A phenylalanine lies on a strand near the start of the molybdopterin synthase sulfur carrier subunit of an Acidobacteriota bacterium, its aromatic ring two places along from a charged arginine. This protein was the target for a 126-residue nanobody. All structures and binding outcomes described here came from a predictive model and were not measured.

Target sequence: MRVNIRVFARLRDIVGAAELDRDVPTGTTAQRLWEDLVEEFPDISTYTGSISTAVNAEYAKMETVLDDGDEVAFLPPVSGGEVPGSHWVRLCLKN

Starting nanobody: QVQLVESGGGLVQAGGSLRLSCAASGRTSSSFSYGWFRQAPGKEREIVGAITGPRGRTYYADSVRGRVTISRDYAQNTVYLQMNSLKPEDTAVYYCAALVLPLPPLLGHPEFYEYWGQGTQVTVSS

Residues are numbered sequentially along each chain, without an antibody numbering scheme. The model could not place the starting nanobody reliably on the target.

## Mutant 1: three CDR3 positions

With L103→F, P105→D and F112→Y, predicted binding improved greatly, and this mutant became the running best. Binder F103 lay against target A54, A57, E58 and Y59, while D105 hydrogen-bonded to target Y59 and the G85 backbone. Binder Y112 rested on target L75, V78 and P84 and hydrogen-bonded to the P76 backbone, a pairing suited to a ring with a polar tip. Because the replacements came together, none could be credited alone.

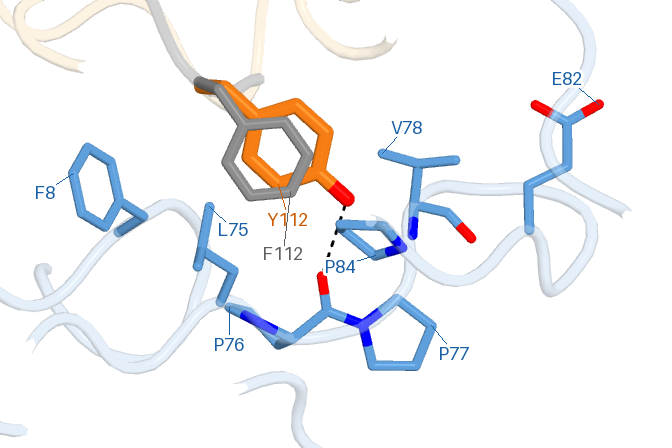
F112→Y near target L75, P76, V78 and P84, with the old side chain gray, the new one orange and target residues blue. Only one of the repeated predictions is pictured each time, with dashes for its possible hydrogen bonds; some don't hold up in repeat predictions, and the text doesn't count them.

## Mutant 2: position 104

P104→E in CDR3 ranked lower and was dropped. The proline had only grazed target L91, and the glutamate found no lasting partner. Elsewhere, binder V100 left target F8, while D105 gained target W88. Proline restricts the backbone, so its role may have been to shape the loop.

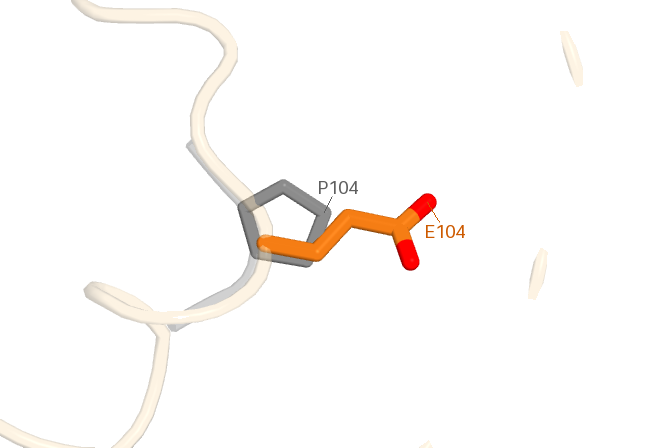
P104→E, with no target residue close enough to be drawn.

## Mutant 3: positions 103 and 115

The modelled interaction weakened with F103→I and Y115→F, leaving the running best in place. Isoleucine kept target A57 and Y59 but lost A54 and E58, and the pose shifted. Binder position 115 made no sustained contact in either form, which pointed to the lost ring at 103 as the likelier cause.

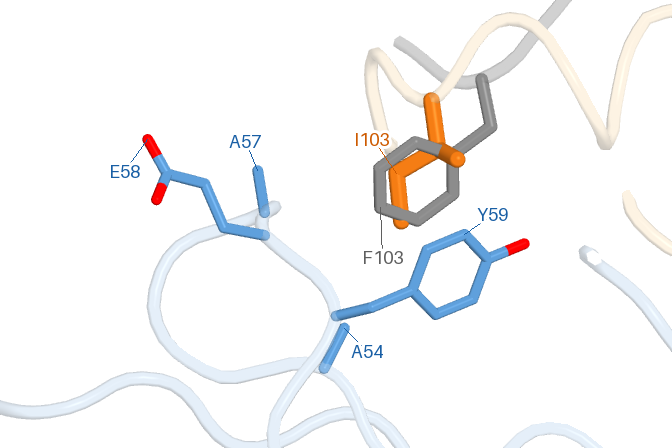
F103→I beside target A54, A57, E58 and Y59.

## Mutant 4: positions 112 and 115

Y112→T with Y115→F was far less likely to bind, by the model, and was discarded. No reliable pose remained. Threonine was probably too short to cover target L75, V78 and P84 while reaching the P76 backbone, although the replacement at 115 may have contributed.

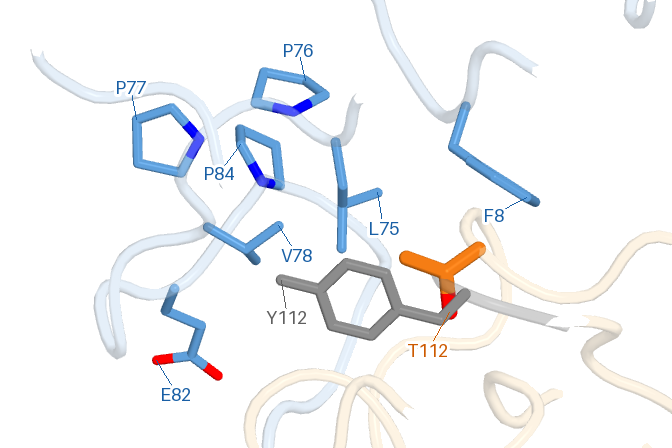
Y112→T near target L75, P76, V78 and P84.

## Mutant 5: positions 103 and 114

Predicted binding fell sharply with F103→S and E114→Y, so neither was kept. The model could no longer settle on a pose. Serine removed the ring lying on target A54 and A57, and tyrosine removed the charge with which binder E114 had formed a salt bridge to target R6. Either loss could have been responsible.

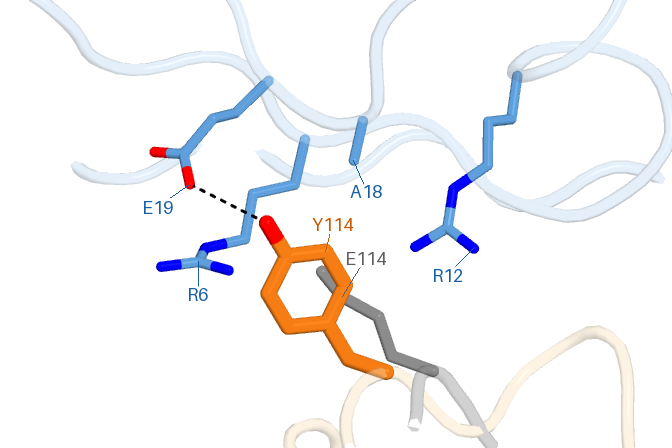
E114→Y near target R6, R12, A18 and E19.

## Mutant 6: positions 103, 104 and 109

The combination of F103→Y, P104→F and H109→I ranked far below the running best. Its placement was uncertain, so no new contacts could be read. Binder H109 had touched target V78 and hydrogen-bonded to E82, a bond that an isoleucine side chain cannot make. That loss could not be separated from the changes at 103 and 104.

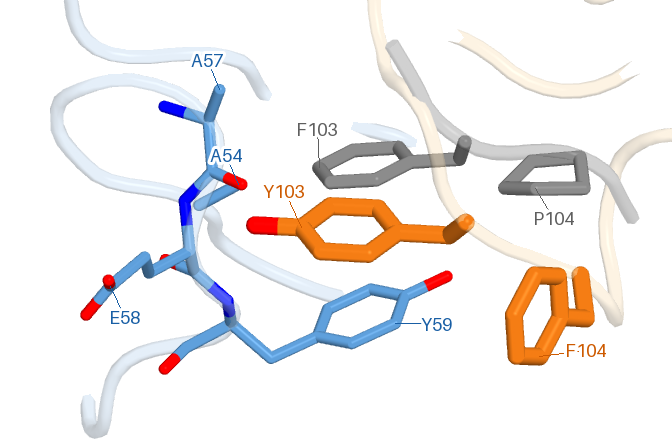
F103→Y and P104→F near target A54, A57, E58 and Y59.

## Mutant 7: CDR2 and position 103

R57→Y, Y59→N and F103→V were together expected to hurt binding severely and were rejected. In CDR2, binder R57 had merely brushed target N95, whereas binder Y59 had lain along L93, K94 and N95. Replacing two contacting rings with smaller side chains plausibly explained why no dependable pose emerged.

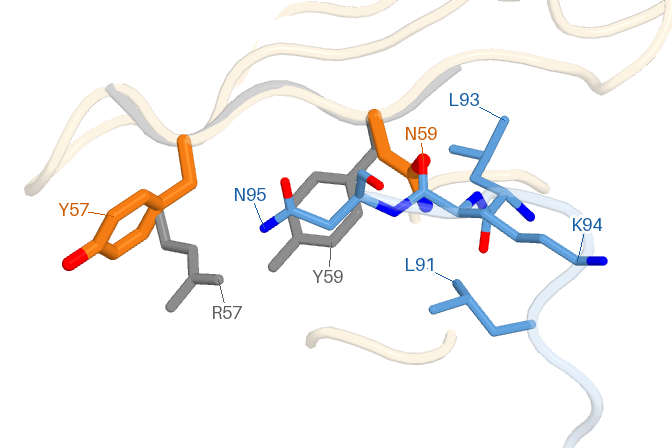
Y59→N and R57→Y, laid onto the earlier design's pose, near target L91, L93, K94 and N95.

## Mutant 8: position 103

F103→Y alone greatly reduced predicted binding, and phenylalanine was retained. One added hydroxyl was enough to leave the model without a convincing pose. The patch around target A54 and A57 may have lacked either room or a hydrogen-bonding partner for it.

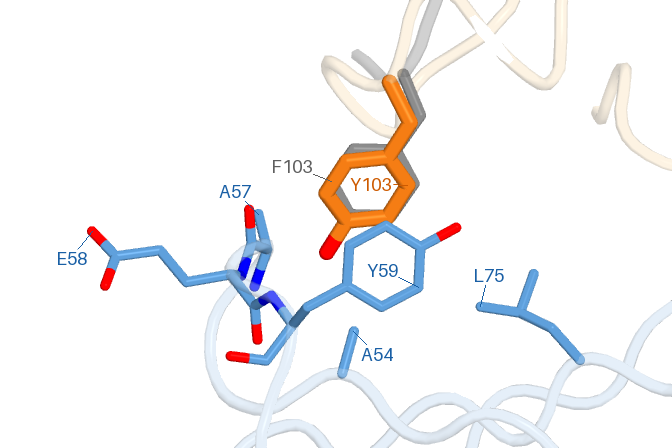
F103→Y beside target A54, A57, E58, Y59 and L75.

## Mutant 9: positions 31 and 108

S31→R and G108→V strengthened the modelled interaction, and both entered the running best. In CDR1, serine had made no regular contact, but the long, positive arginine formed a salt bridge with target E71. Valine at 108 gave up the glycine's faint contact with target C92 and L93. As the pose shifted, binder F103 gained target L75, and binder Y59 left L93 and K94. The salt bridge was a plausible source of the gain, though it was not isolated.

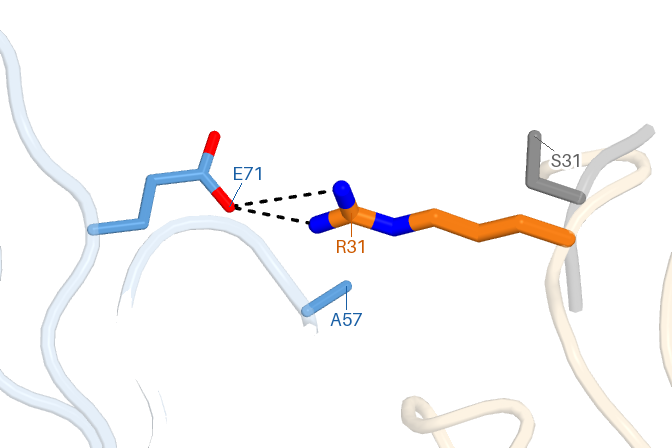
S31→R near target A57 and E71.

## Mutant 10: position 103

On the new running best, F103→I ranked far lower and was not adopted. Isoleucine again held target A57 and Y59, but lost A54, E58 and L75, and binder D105 lost its bond to the target G85 backbone. Hydrophobicity was evidently insufficient, and the site appeared to need the breadth of a flat ring.

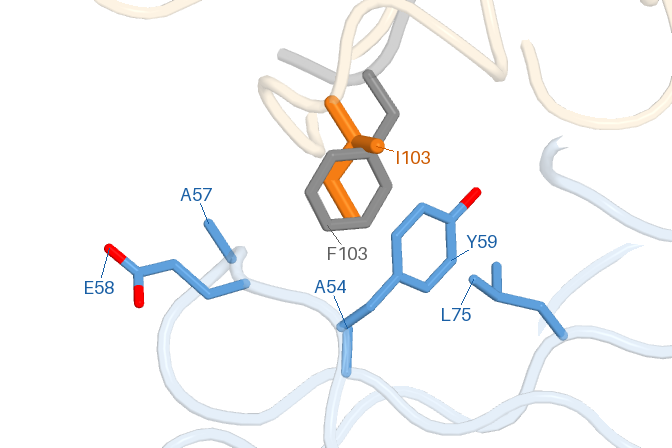
F103→I beside target A54, A57, E58, Y59 and L75.

## Mutant 11: positions 102, 103 and 112

A mutant carrying P102→G, F103→N and Y112→T was much less likely to bind, by the model, and was set aside. Binder P102 had rested on target A57, and glycine probably loosened the loop. Small polar residues also replaced both contacting rings, leaving several possible reasons why no clear pose was found.

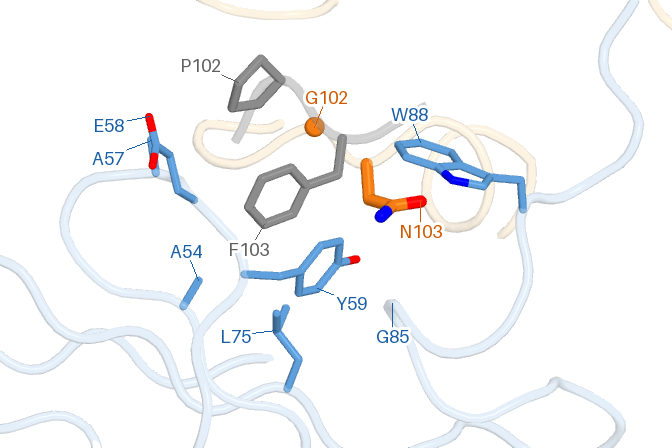
F103→N and P102→G, laid onto the earlier design's pose, near target A54, A57, Y59 and L75.

## Mutant 12: positions 112 and 114

The modelled interaction became much weaker with Y112→N and E114→D, and the running best stood. The pose was unresolved. Asparagine offered little surface for target A9, L75, V78 and P84, which the tyrosine had covered. Aspartate kept the negative charge but, being shorter, may have reached target R6 less easily.

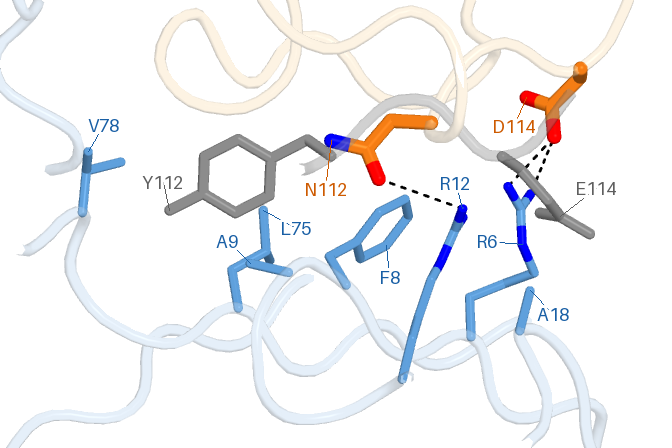
Y112→N and E114→D near target R6, A9, L75 and V78.

## Mutant 13: position 100

V100→N improved predicted binding and was carried into the running best. Valine had touched target R6 and F8, whereas asparagine stayed against R6 and added a hydrogen bond to it involving the backbone. Binder L99 took up contact with target F8, and L106 reached L75. These gains apparently outweighed the approach of binder R31 to the similarly charged target R6.

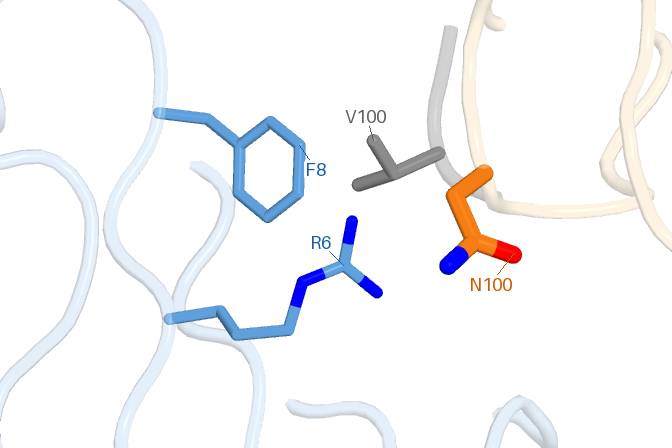
V100→N beside target R6 and F8.

## Mutant 14: positions 103, 109 and 112

F103→K, H109→V and Y112→I ranked far lower and were all dropped. The model gave no trustworthy placement. Lysine introduced a charge where the phenylalanine had met largely nonpolar surface, while branched aliphatic residues replaced the binder rings that had lain on target V78. Their separate effects were unknown.

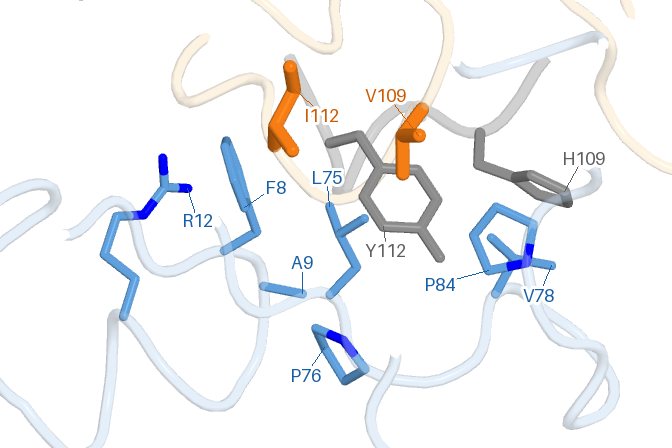
Y112→I and H109→V near target A9, L75, P76, V78 and P84.

## Mutant 15: positions 101 and 112

Though chemically conservative, L101→I and Y112→F greatly reduced predicted binding and were rejected. Isoleucine kept target F8 and gained R6, but lost A57 and L75. Phenylalanine stayed on target L75 and V78 without the hydrogen bond to the P76 backbone or the contacts with A9 and P84. Both the leucine's shape and the tyrosine's hydroxyl may have mattered.

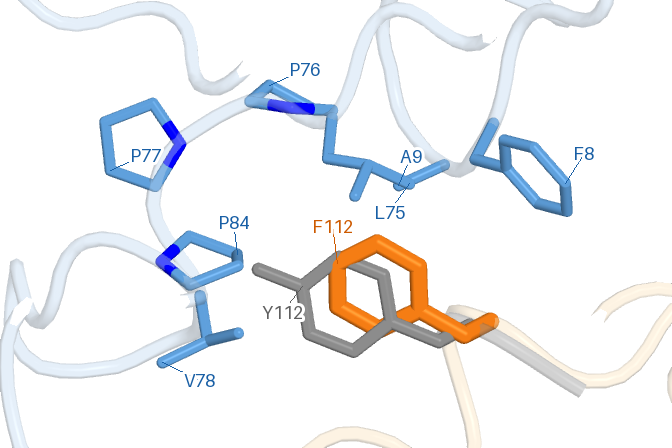
Y112→F near target F8, A9, L75, P76, V78 and P84.

## Mutant 16: positions 101, 104 and 112

L101→F, P104→E and Y112→L were expected to hurt binding badly, so the running best was unchanged. The larger residue at 101 reached target R6, A54 and A73 but lost L75. The pose shifted, and binder F103 left target A54 and A57, perhaps displaced by the new ring. Leucine at 112 retained only target V78, and E104 scarcely met R90.

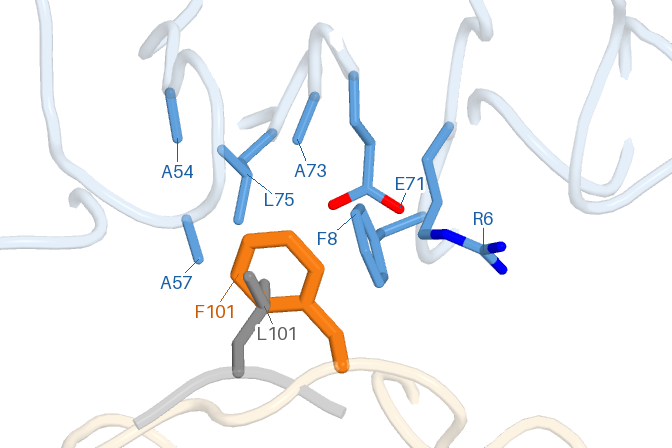
L101→F among target R6, F8, A54, A57, A73 and L75.

## Mutant 17: positions 59 and 106

Predicted binding dropped steeply with Y59→N and L106→P, and neither was retained. Binder Y59 had only skimmed target L91, and the asparagine met W88 and C92 instead. Proline at 106 exchanged the leucine's contacts with target L75 and P84 for W88. In the shifted pose, binder R31, L101 and F103 all left target A57, possibly because proline had reshaped CDR3.

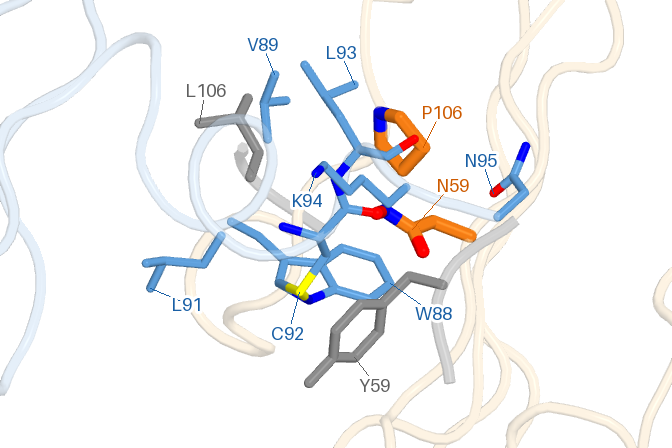
Y59→N and L106→P near target W88, L91 and C92.

## Mutant 18: positions 105, 106 and 111

D105→V, L106→D and E111→Y ranked far beneath the running best and were discarded. No firm pose was obtained. The valine side chain could not reproduce the aspartate's hydrogen bonds to target Y59 and G85, and D106 put a charge where leucine had met nonpolar L75 and P84. The effect of changing binder E111, previously against target V78, could not be separated.

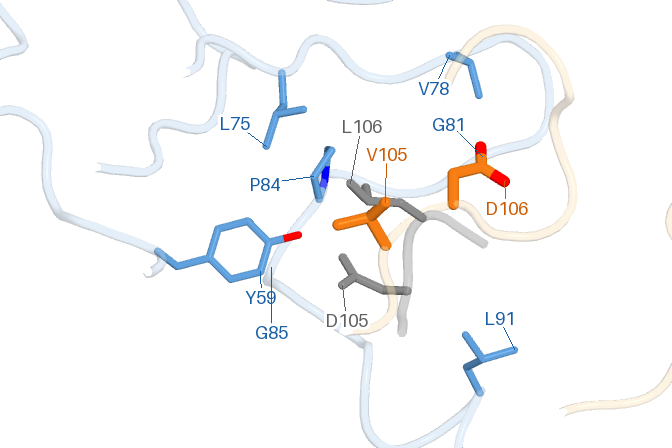
D105→V and L106→D, laid onto the earlier design's pose, near target Y59, L75, P84 and G85.

## What the predictions favored

The best design overall was mutant 13, which carried S31→R, V100→N, L103→F, P105→D, G108→V and F112→Y. It ranked far above the starting nanobody, and its interface was predicted with confidence.

Final nanobody: QVQLVESGGGLVQAGGSLRLSCAASGRTSSRFSYGWFRQAPGKEREIVGAITGPRGRTYYADSVRGRVTISRDYAQNTVYLQMNSLKPEDTAVYYCAALNLPFPDLLVHPEYYEYWGQGTQVTVSS

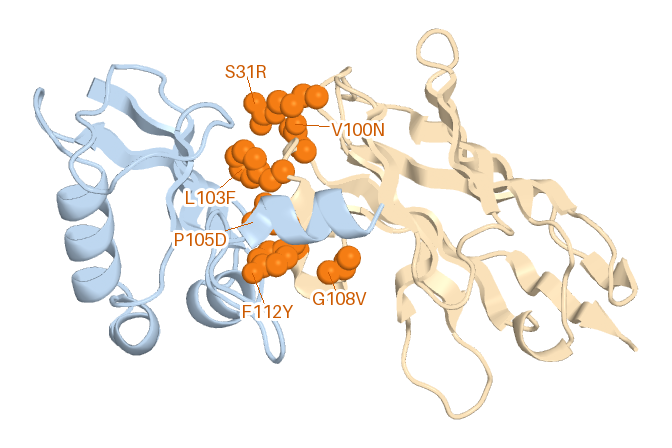
The whole final complex, with the target pale blue, the binder pale orange and side chains that differ from the start as orange spheres.

The predictions favored a CDR3 that spread nonpolar side chains over the target surface around F8, A57, L75 and V78. The clearest preference was for phenylalanine at binder 103, since isoleucine and tyrosine each ranked far lower as single replacements. Tyrosine at 112 combined nonpolar contact with a hydrogen bond to the target P76 backbone, and every mutant that removed it ranked far lower, though always with other changes. Binder leucines at 99, 101 and 106 covered target F8 and L75 between them, and proline was preferred to glutamate at 104.

Around this core, the favored design paired binder R31 with target E71, N100 and E114 with target R6, and D105 with target Y59 and G85. The modelled results argued against shrinking either ring at 103 or 112, adding a hydroxyl at 103, placing charges on the nonpolar patch, or stripping these polar partners from its rim.